Interviewer: What chemical problem does the bacterial toxin ParE1/3/4 pose for a nanobody?

Designer: The site spans helices and a short strand, with hydrophobic side chains lying among charged ones. A binder must cover the greasy parts without stranding the charges. All structures and binding outcomes here are computed, not measured.

Interviewer: The target is: MQVKWLKKALQNLDAEAEYIAEKDPAAARTVVQRIVNSISLLPETPTLGRPGRIPGTRELIVVDTRYIVPYRVRPRLRRIEILRIFHSSRRPPNRW

The starting nanobody, our first template, is: QVQLVESGGGLVQAGDSLRLSCAASGLTDDILAMGWFRQAPGREREFVASILAGGSYTYGTDSVKGRFAISRDNAKNTMYLQMNSLKPEDTAVYYCAARDISSSTEDYDYWGQGTQVTVSS

In silico complex, binder last:
């Protein structure tokens, strides 16, 4: 199964990494790697995330961070779509 | 296919500046990051700096921190490494590289042929 990141998800990662790096550059690198590594588990275990707030989506909780990754499994396309990356303290949008 | 071509290397004196360029073609939406590596004679290749595909977050190794700056011009599909206050220990072949979004390690998947930077004392 193939992982595809939506452009917004790539922008989210970039923005969060930059935000963390303002205070702690080493922490930013660690968080980026943890997010990327957690997402890399999805091809083997597409149901790893919990059912998402928006129907048809799931949410991956990134271990040892406060980040959540909404994603969608597209079985017919053999694809997993990474929709967003956000900090658990932030309010997610009502739609993607 | 992804192709990466470095340019801008040369012979300079300690304290000089150089800007390296990496012209990229065939990049897909599957690229997570781009970066610069270097290899001095008789040494292992080492990481220098990276930039995420979004274009804002950058990271550089401690030995070049404050002296080197990585950047990207998305309109030209070109990544740069601005190298200031060069030292003889910066002498190396510099490689441009790109990391696939699907890579589960910190390994880079695509590599340029390299450009020589020589800093005389």
């Amino acid at each position: 199964m193939q992982v595809k990141w939506l452009k917004k998800a790539l922008q989210n990662l970039d923005a969060e990494a930059e935000y963390i790096a303002e205070k702690d550059p080493a922490a930013a690198r660690t968080v980026v790697q943890r997010i990327v590594n957690s997402i890399s588990l999805l091809p083997e275990t597409p149901t790893l995330g919990r059912p998402g707030r928006i129907p048809g989506t799931r949410e991956l909780i990134v271990v040892d961070t406060r980040y959540i990754v909404p994603y969608r499994v597209r079985p017919r396309l053999r694809r997993i779509e990474i929709l967003r990356i956000f900090h658990s303290s932030r309010r997610p949008p009502n739609r993607w | 296919q992804v192709q990466l071509v470095e340019s801008g290397g040369g012979l300079v004196q300690a304290g000089d500046s150089l800007r390296l360029s990496c012209a990229a073609s065939g990049l897909t939406d599957d690229i997570l990051a781009m970066g610069w590596f270097r290899q001095a004679p008789g040494r292992e290749r080492e990481f220098v700096a990276s930039i995420l595909a979004g274009g804002s977050y950058t990271y550089g190794t401690d030995s070049v921190k404050g002296r080197f700056a990585i950047s990207r011009d998305n309109a030209k599909n070109t990544m740069y490494l601005q190298m200031n206050s060069l030292k003889p220990e910066d002498t190396a072949v510099y490689y441009c590289a790109a990391r696939d979004i699907s890579s589960s390690t910190e390994d880079y998947d695509y590599w340029g042929q390299g450009t020589q930077v020589t800093v005389s004392s």

With each chain numbered sequentially, what do G54N in CDR2 and R99Y in CDR3 do?

Designer: Their predicted effect is negative. Binder G54 grazed target D14, and binder R99 grazed target V36. The variant has no reliable pose, so those faint contacts explain little.

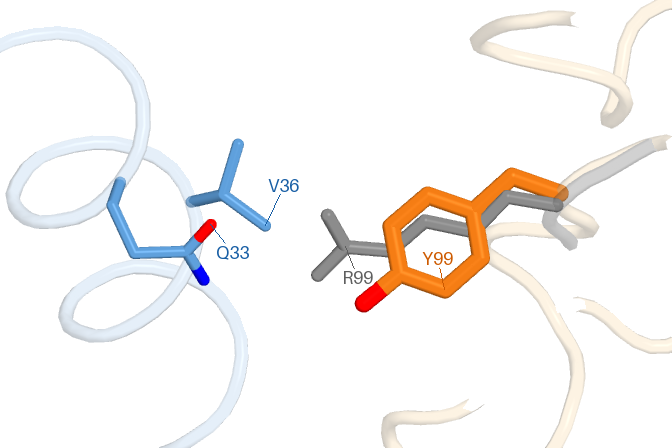
R99Y overlaid on the template pose near target Q33 and V36, with old side chains gray, new ones orange and target residues blue. In every panel, a dashed line is a polar contact in that particular model; the description keeps to bonds found in a majority of the models.

Interviewer: What about Y57D and Y59R in CDR2, with S103D in CDR3?

Designer: They are expected to hurt, and no dependable pose emerges. Binder Y57 covered target A17, A21 and A28, while Y59 hydrogen-bonded to target R29. Aspartate gives up that cover, and arginine may repel R29.

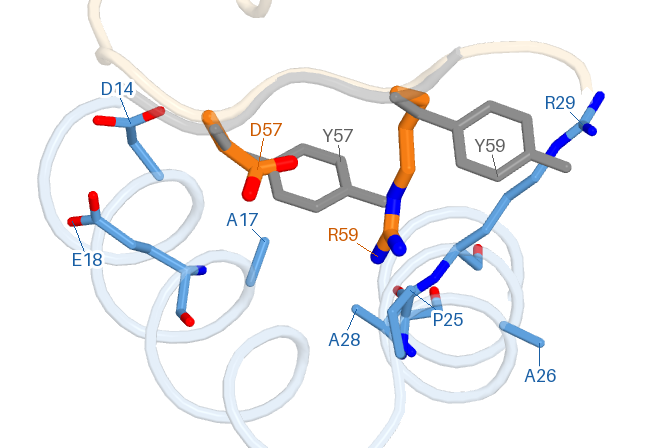
Y57D and Y59R overlaid near target D14, A17 and R29.

Interviewer: And L52V with Y57E, both in CDR2?

Designer: The predicted effect is negative, with placement uncertain. Binder L52 rested against target L13, which valine may not reach. Glutamate would bring charge to the target's alanine patch, near acidic D14.

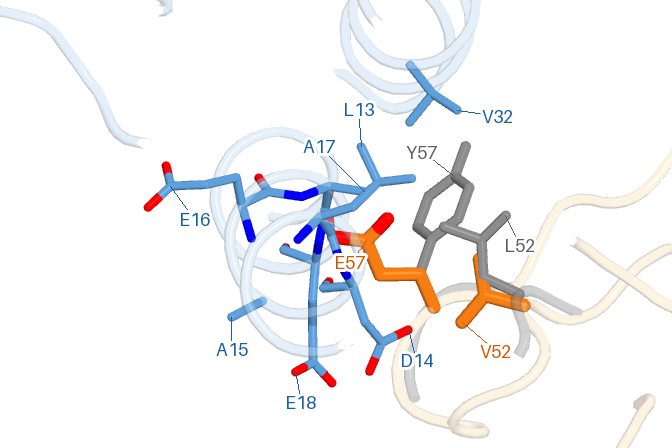
Y57E and L52V overlaid near target L13, D14 and A17.

Interviewer: Y57W, with R99D and I101W in CDR3?

Designer: Expect these to hurt. Binder I101 lay against target W5 and L10. Tryptophans may crowd both that spot and the alanine patch, but without a credible pose, the charge reversal at 99 could equally be responsible.

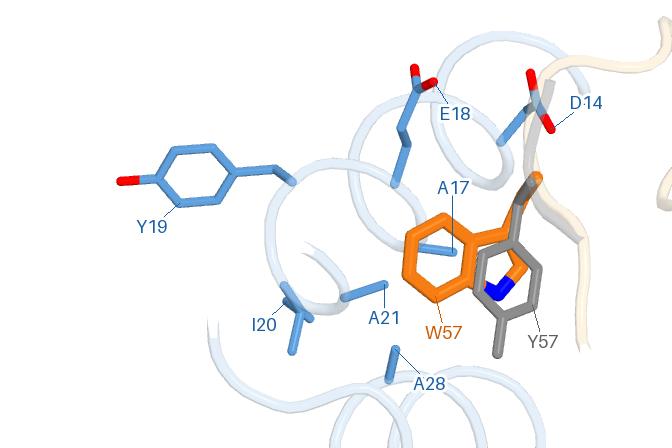
Y57W overlaid near target A17, A21 and A28.

Interviewer: A33E in CDR1, G54P in CDR2 and D107G in CDR3?

Designer: The predicted effect is strongly positive, and this becomes the template. Where glycine only brushed target D14, proline packs against L10 and D14, and binder L52 gains contact with D14. Proline plausibly adds nonpolar surface while stiffening the loop. Positions 33 and 107 have no steady contact before or after, though no edit is tested alone.

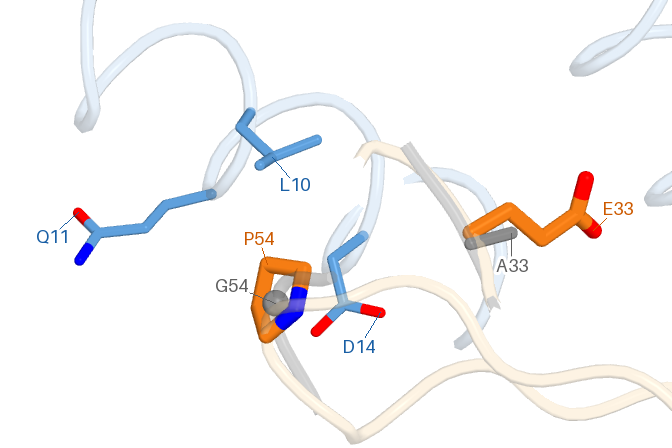
G54P and A33E, with target L10, Q11 and D14.

Interviewer: I31Y in CDR1, with Y59F and R99F?

Designer: These are expected to hurt badly, leaving no trustworthy pose. Binder I31 skimmed target L10, Y59 leaned on target R29, and R99 brushed target Q33, V36 and N37. Phenylalanines may suit those largely polar neighbors poorly.

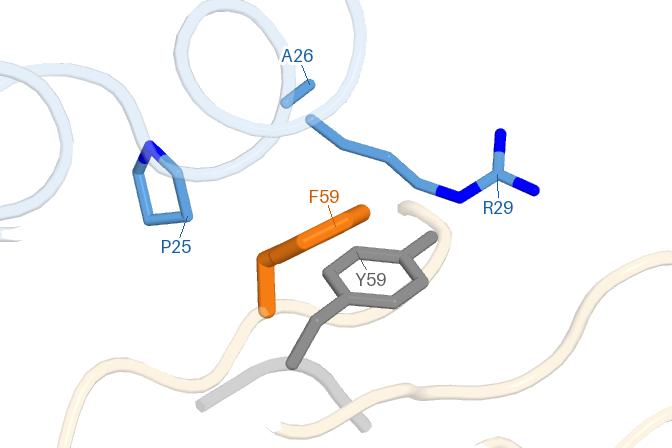
Y59F near target P25, A26 and R29.

Interviewer: Y57N, with I101L and S103R in CDR3?

Designer: The predicted effect is sharply negative, and the pose is unresolved. Asparagine probably cannot fill the space of binder Y57, which also reaches target V32 in this template. Leucine reshapes the side chain against target W5, and arginine adds bulk near target S40.

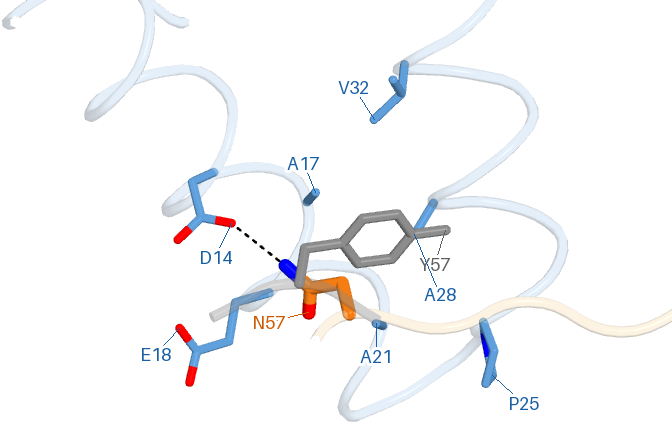
Y57N near target A17, A21, A28 and V32.

Interviewer: L52R and G55F in CDR2, with S102G in CDR3?

Designer: They are expected to hurt considerably, with no convincing placement. Arginine would put charge against hydrophobic target L13, and phenylalanine may not fit where glycine skirted target D14. Binder S102 only grazed the target's strand.

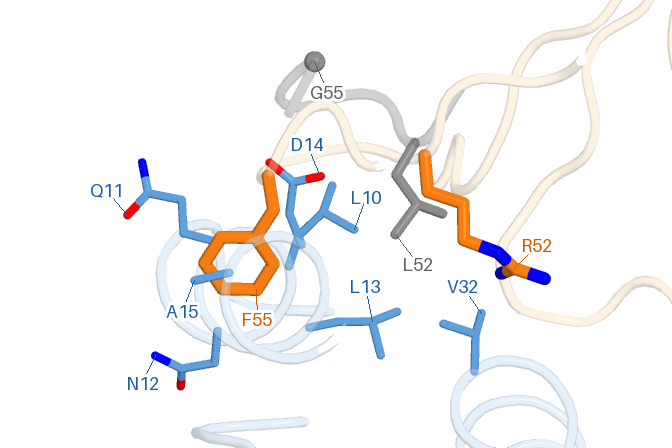
L52R and G55F overlaid near target L10, L13 and D14.

Interviewer: A53Y in CDR2, with R99K and E106Y in CDR3?

Designer: The predicted effect is strongly negative. Both tyrosines turn glancing contacts into packing, Y53 on target L10 and Y106 on target N37, while K99 merely brushes target V36. Binder P54 loses its hold on L10, so Y53 may be displacing a useful contact.

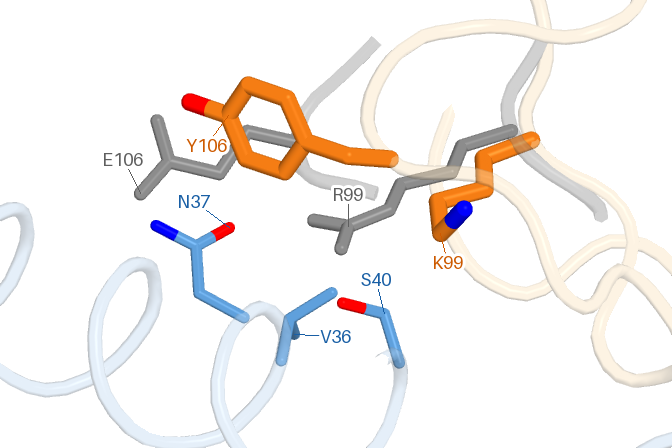
E106Y and R99K near target V36, N37 and S40, with the old binder overlaid on the new pose.

Interviewer: P54F, with G107S and D109E in CDR3?

Designer: Expect them to hurt greatly. Phenylalanine keeps proline's partners, target L10 and D14, and adds K7, Q11 and a backbone hydrogen bond to D14. The CDR3 edits make no steady contact. The contacts don't explain this result, although losing proline's rigidity might.

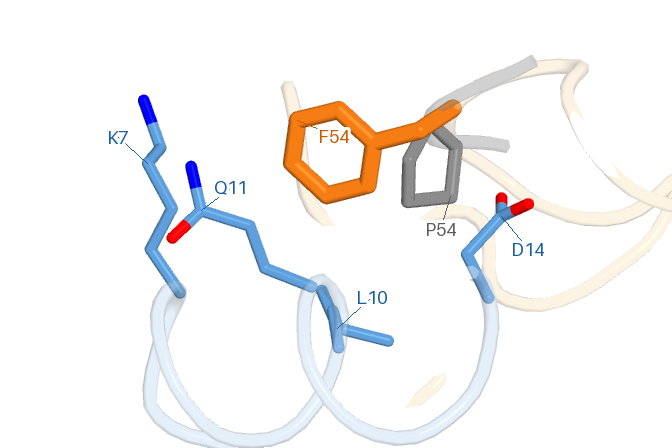
P54F with target K7, L10, Q11 and D14.

Interviewer: L52K, P54Y and Y57Q, all in CDR2?

Designer: Their predicted effect is heavily negative, with no secure pose. Three side chains that packed along the target helix change together. Lysine and glutamine are probably poor partners for target L13 and the alanines.

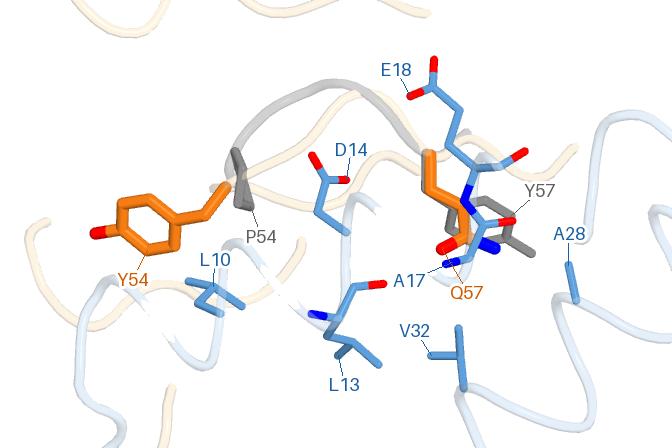
Y57Q and P54Y overlaid near target L10, D14 and A17.

Interviewer: D30S in CDR1, with L52Y and S102R?

Designer: This set is expected to hurt a great deal, and its placement is unclear. Serine cannot keep binder D30's salt bridge to target K4, and tyrosine may be too large against target L13.

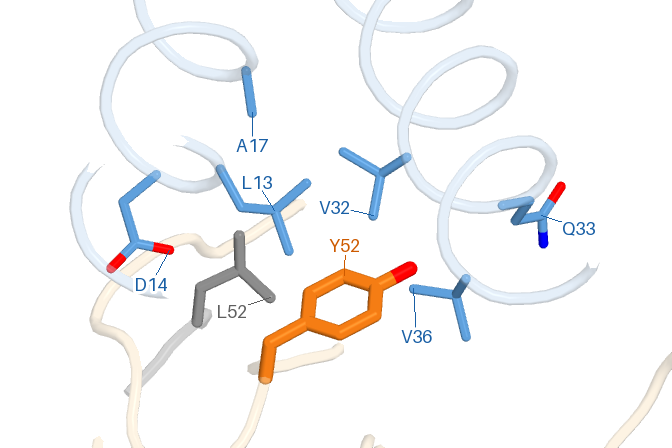
L52Y near target L13, D14 and V32.

Interviewer: S56T in CDR2, with Y59F and R99P?

Designer: The predicted effect is very negative, without a reliable pose. Binder S56 hydrogen-bonded to target D14 and packed against E18. Threonine's extra methyl could disturb that fit, or proline could distort CDR3.

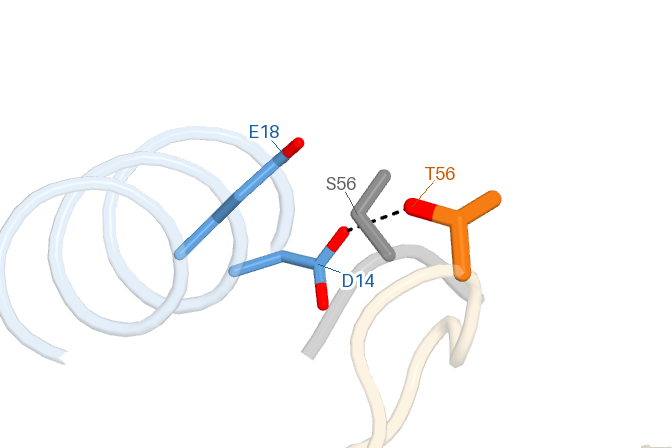
S56T near target D14 and E18.

Interviewer: D30Q, L52Y and P54K?

Designer: They are expected to hurt severely, and no pose is convincing. Glutamine removes the charge paired with target K4, while tyrosine and lysine replace compact side chains at target L13 and L10. Any of these could be responsible.

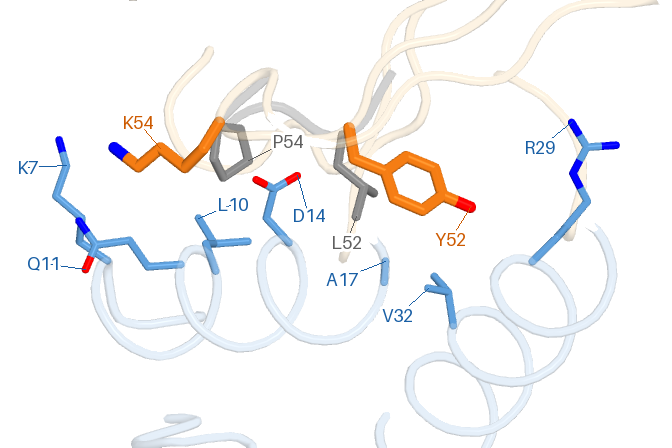
L52Y and P54K near target L10, D14 and V32.

Interviewer: T58S and Y59Q in CDR2?

Designer: The predicted effect is positive, and both enter the template. Glutamine lies against target R29 as tyrosine did, and neither residue at 58 makes steady contact. Binder Y57 loses its hydrogen bond to R29's backbone. A flexible, polar neighbor may suit that arginine, but the contacts alone don't account for the gain.

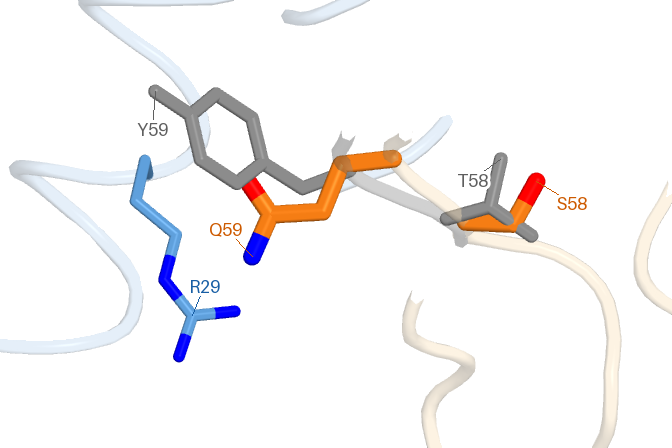
Y59Q and T58S, with target R29.

Interviewer: P54G, G55S and Y57F, within CDR2?

Designer: These are expected to hurt substantially, leaving the pose uncertain. Glycine gives up proline's packing on target L10, Q11 and D14, probably loosening the loop. Serine adds bulk near D14, and phenylalanine removes a hydroxyl, but their effects can't be separated.

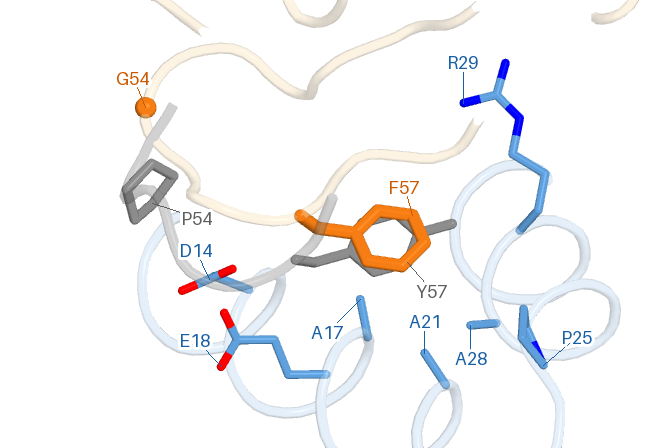
Y57F and P54G near target D14, A17 and A21.

Interviewer: L32T in CDR1, with R99H?

Designer: The predicted effect is large and negative, with no dependable placement. Binder L32 spanned target W5 and V36, which smaller, polar threonine may not manage. Binder R99 hydrogen-bonded to target Q33 despite the like charge of target R29 nearby, and histidine may fall short.

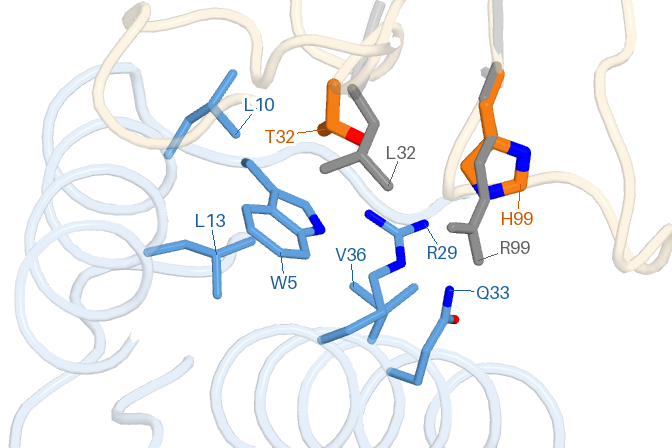
R99H and L32T overlaid near target W5, Q33 and V36.

Interviewer: T28V in CDR1, with D100L and I101T in CDR3?

Designer: They are expected to help, and all are carried forward. Threonine, branched like isoleucine, keeps the packing on target W5. Positions 28 and 100 have no steady contact either way, so the interface offers no clear explanation.

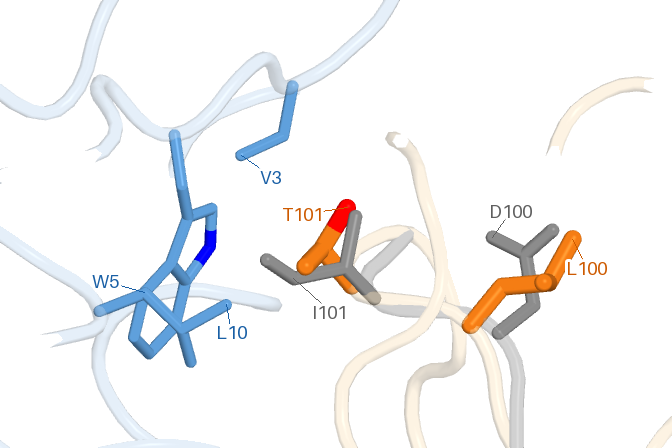
I101T and D100L near target V3, W5 and L10.

Interviewer: Which design comes out best?

Designer: That last template, predicted to be far better than the start, with a confidently modelled interface. It carries T28V, A33E, G54P, T58S, Y59Q, D100L, I101T and D107G.

Its sequence is: QVQLVESGGGLVQAGDSLRLSCAASGLVDDILEMGWFRQAPGREREFVASILAPGSYSQGTDSVKGRFAISRDNAKNTMYLQMNSLKPEDTAVYYCAARLTSSSTEGYDYWGQGTQVTVSS

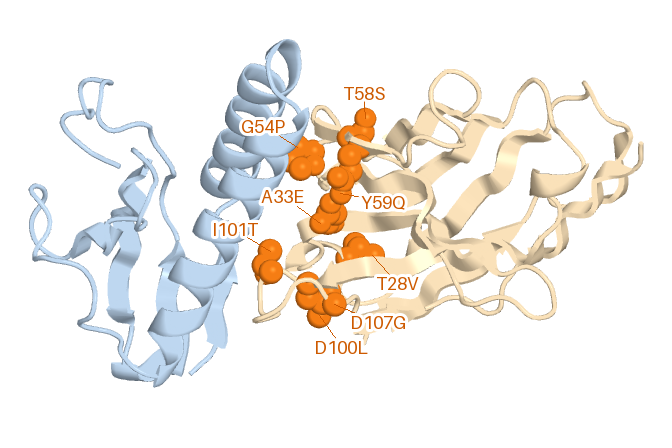
The final complex, with the target pale blue, the binder pale orange and changed side chains as orange spheres.

Interviewer: What does this target want from a binder?

Designer: The predictions favor a compact CDR2 against the helices: leucine at 52 on target L13, proline at 54 on L10, serine at 56 hydrogen-bonding to D14, and tyrosine at 57 over the alanines. Binder L32 covers target W5 and V36, with T101 also on W5.

Around that core, they favor polar partners. Binder D30 pairs with target K4. Binder E33 forms a salt bridge with target R29 in the final model, with binder Q59 alongside, while binder R99 and E106 meet target Q33.

They disfavor charge or extra bulk at 52, replacing P54 or Y57, and removing D30's charge, though all that evidence comes from combined edits. Extra contacts alone are no reason to expect tighter binding.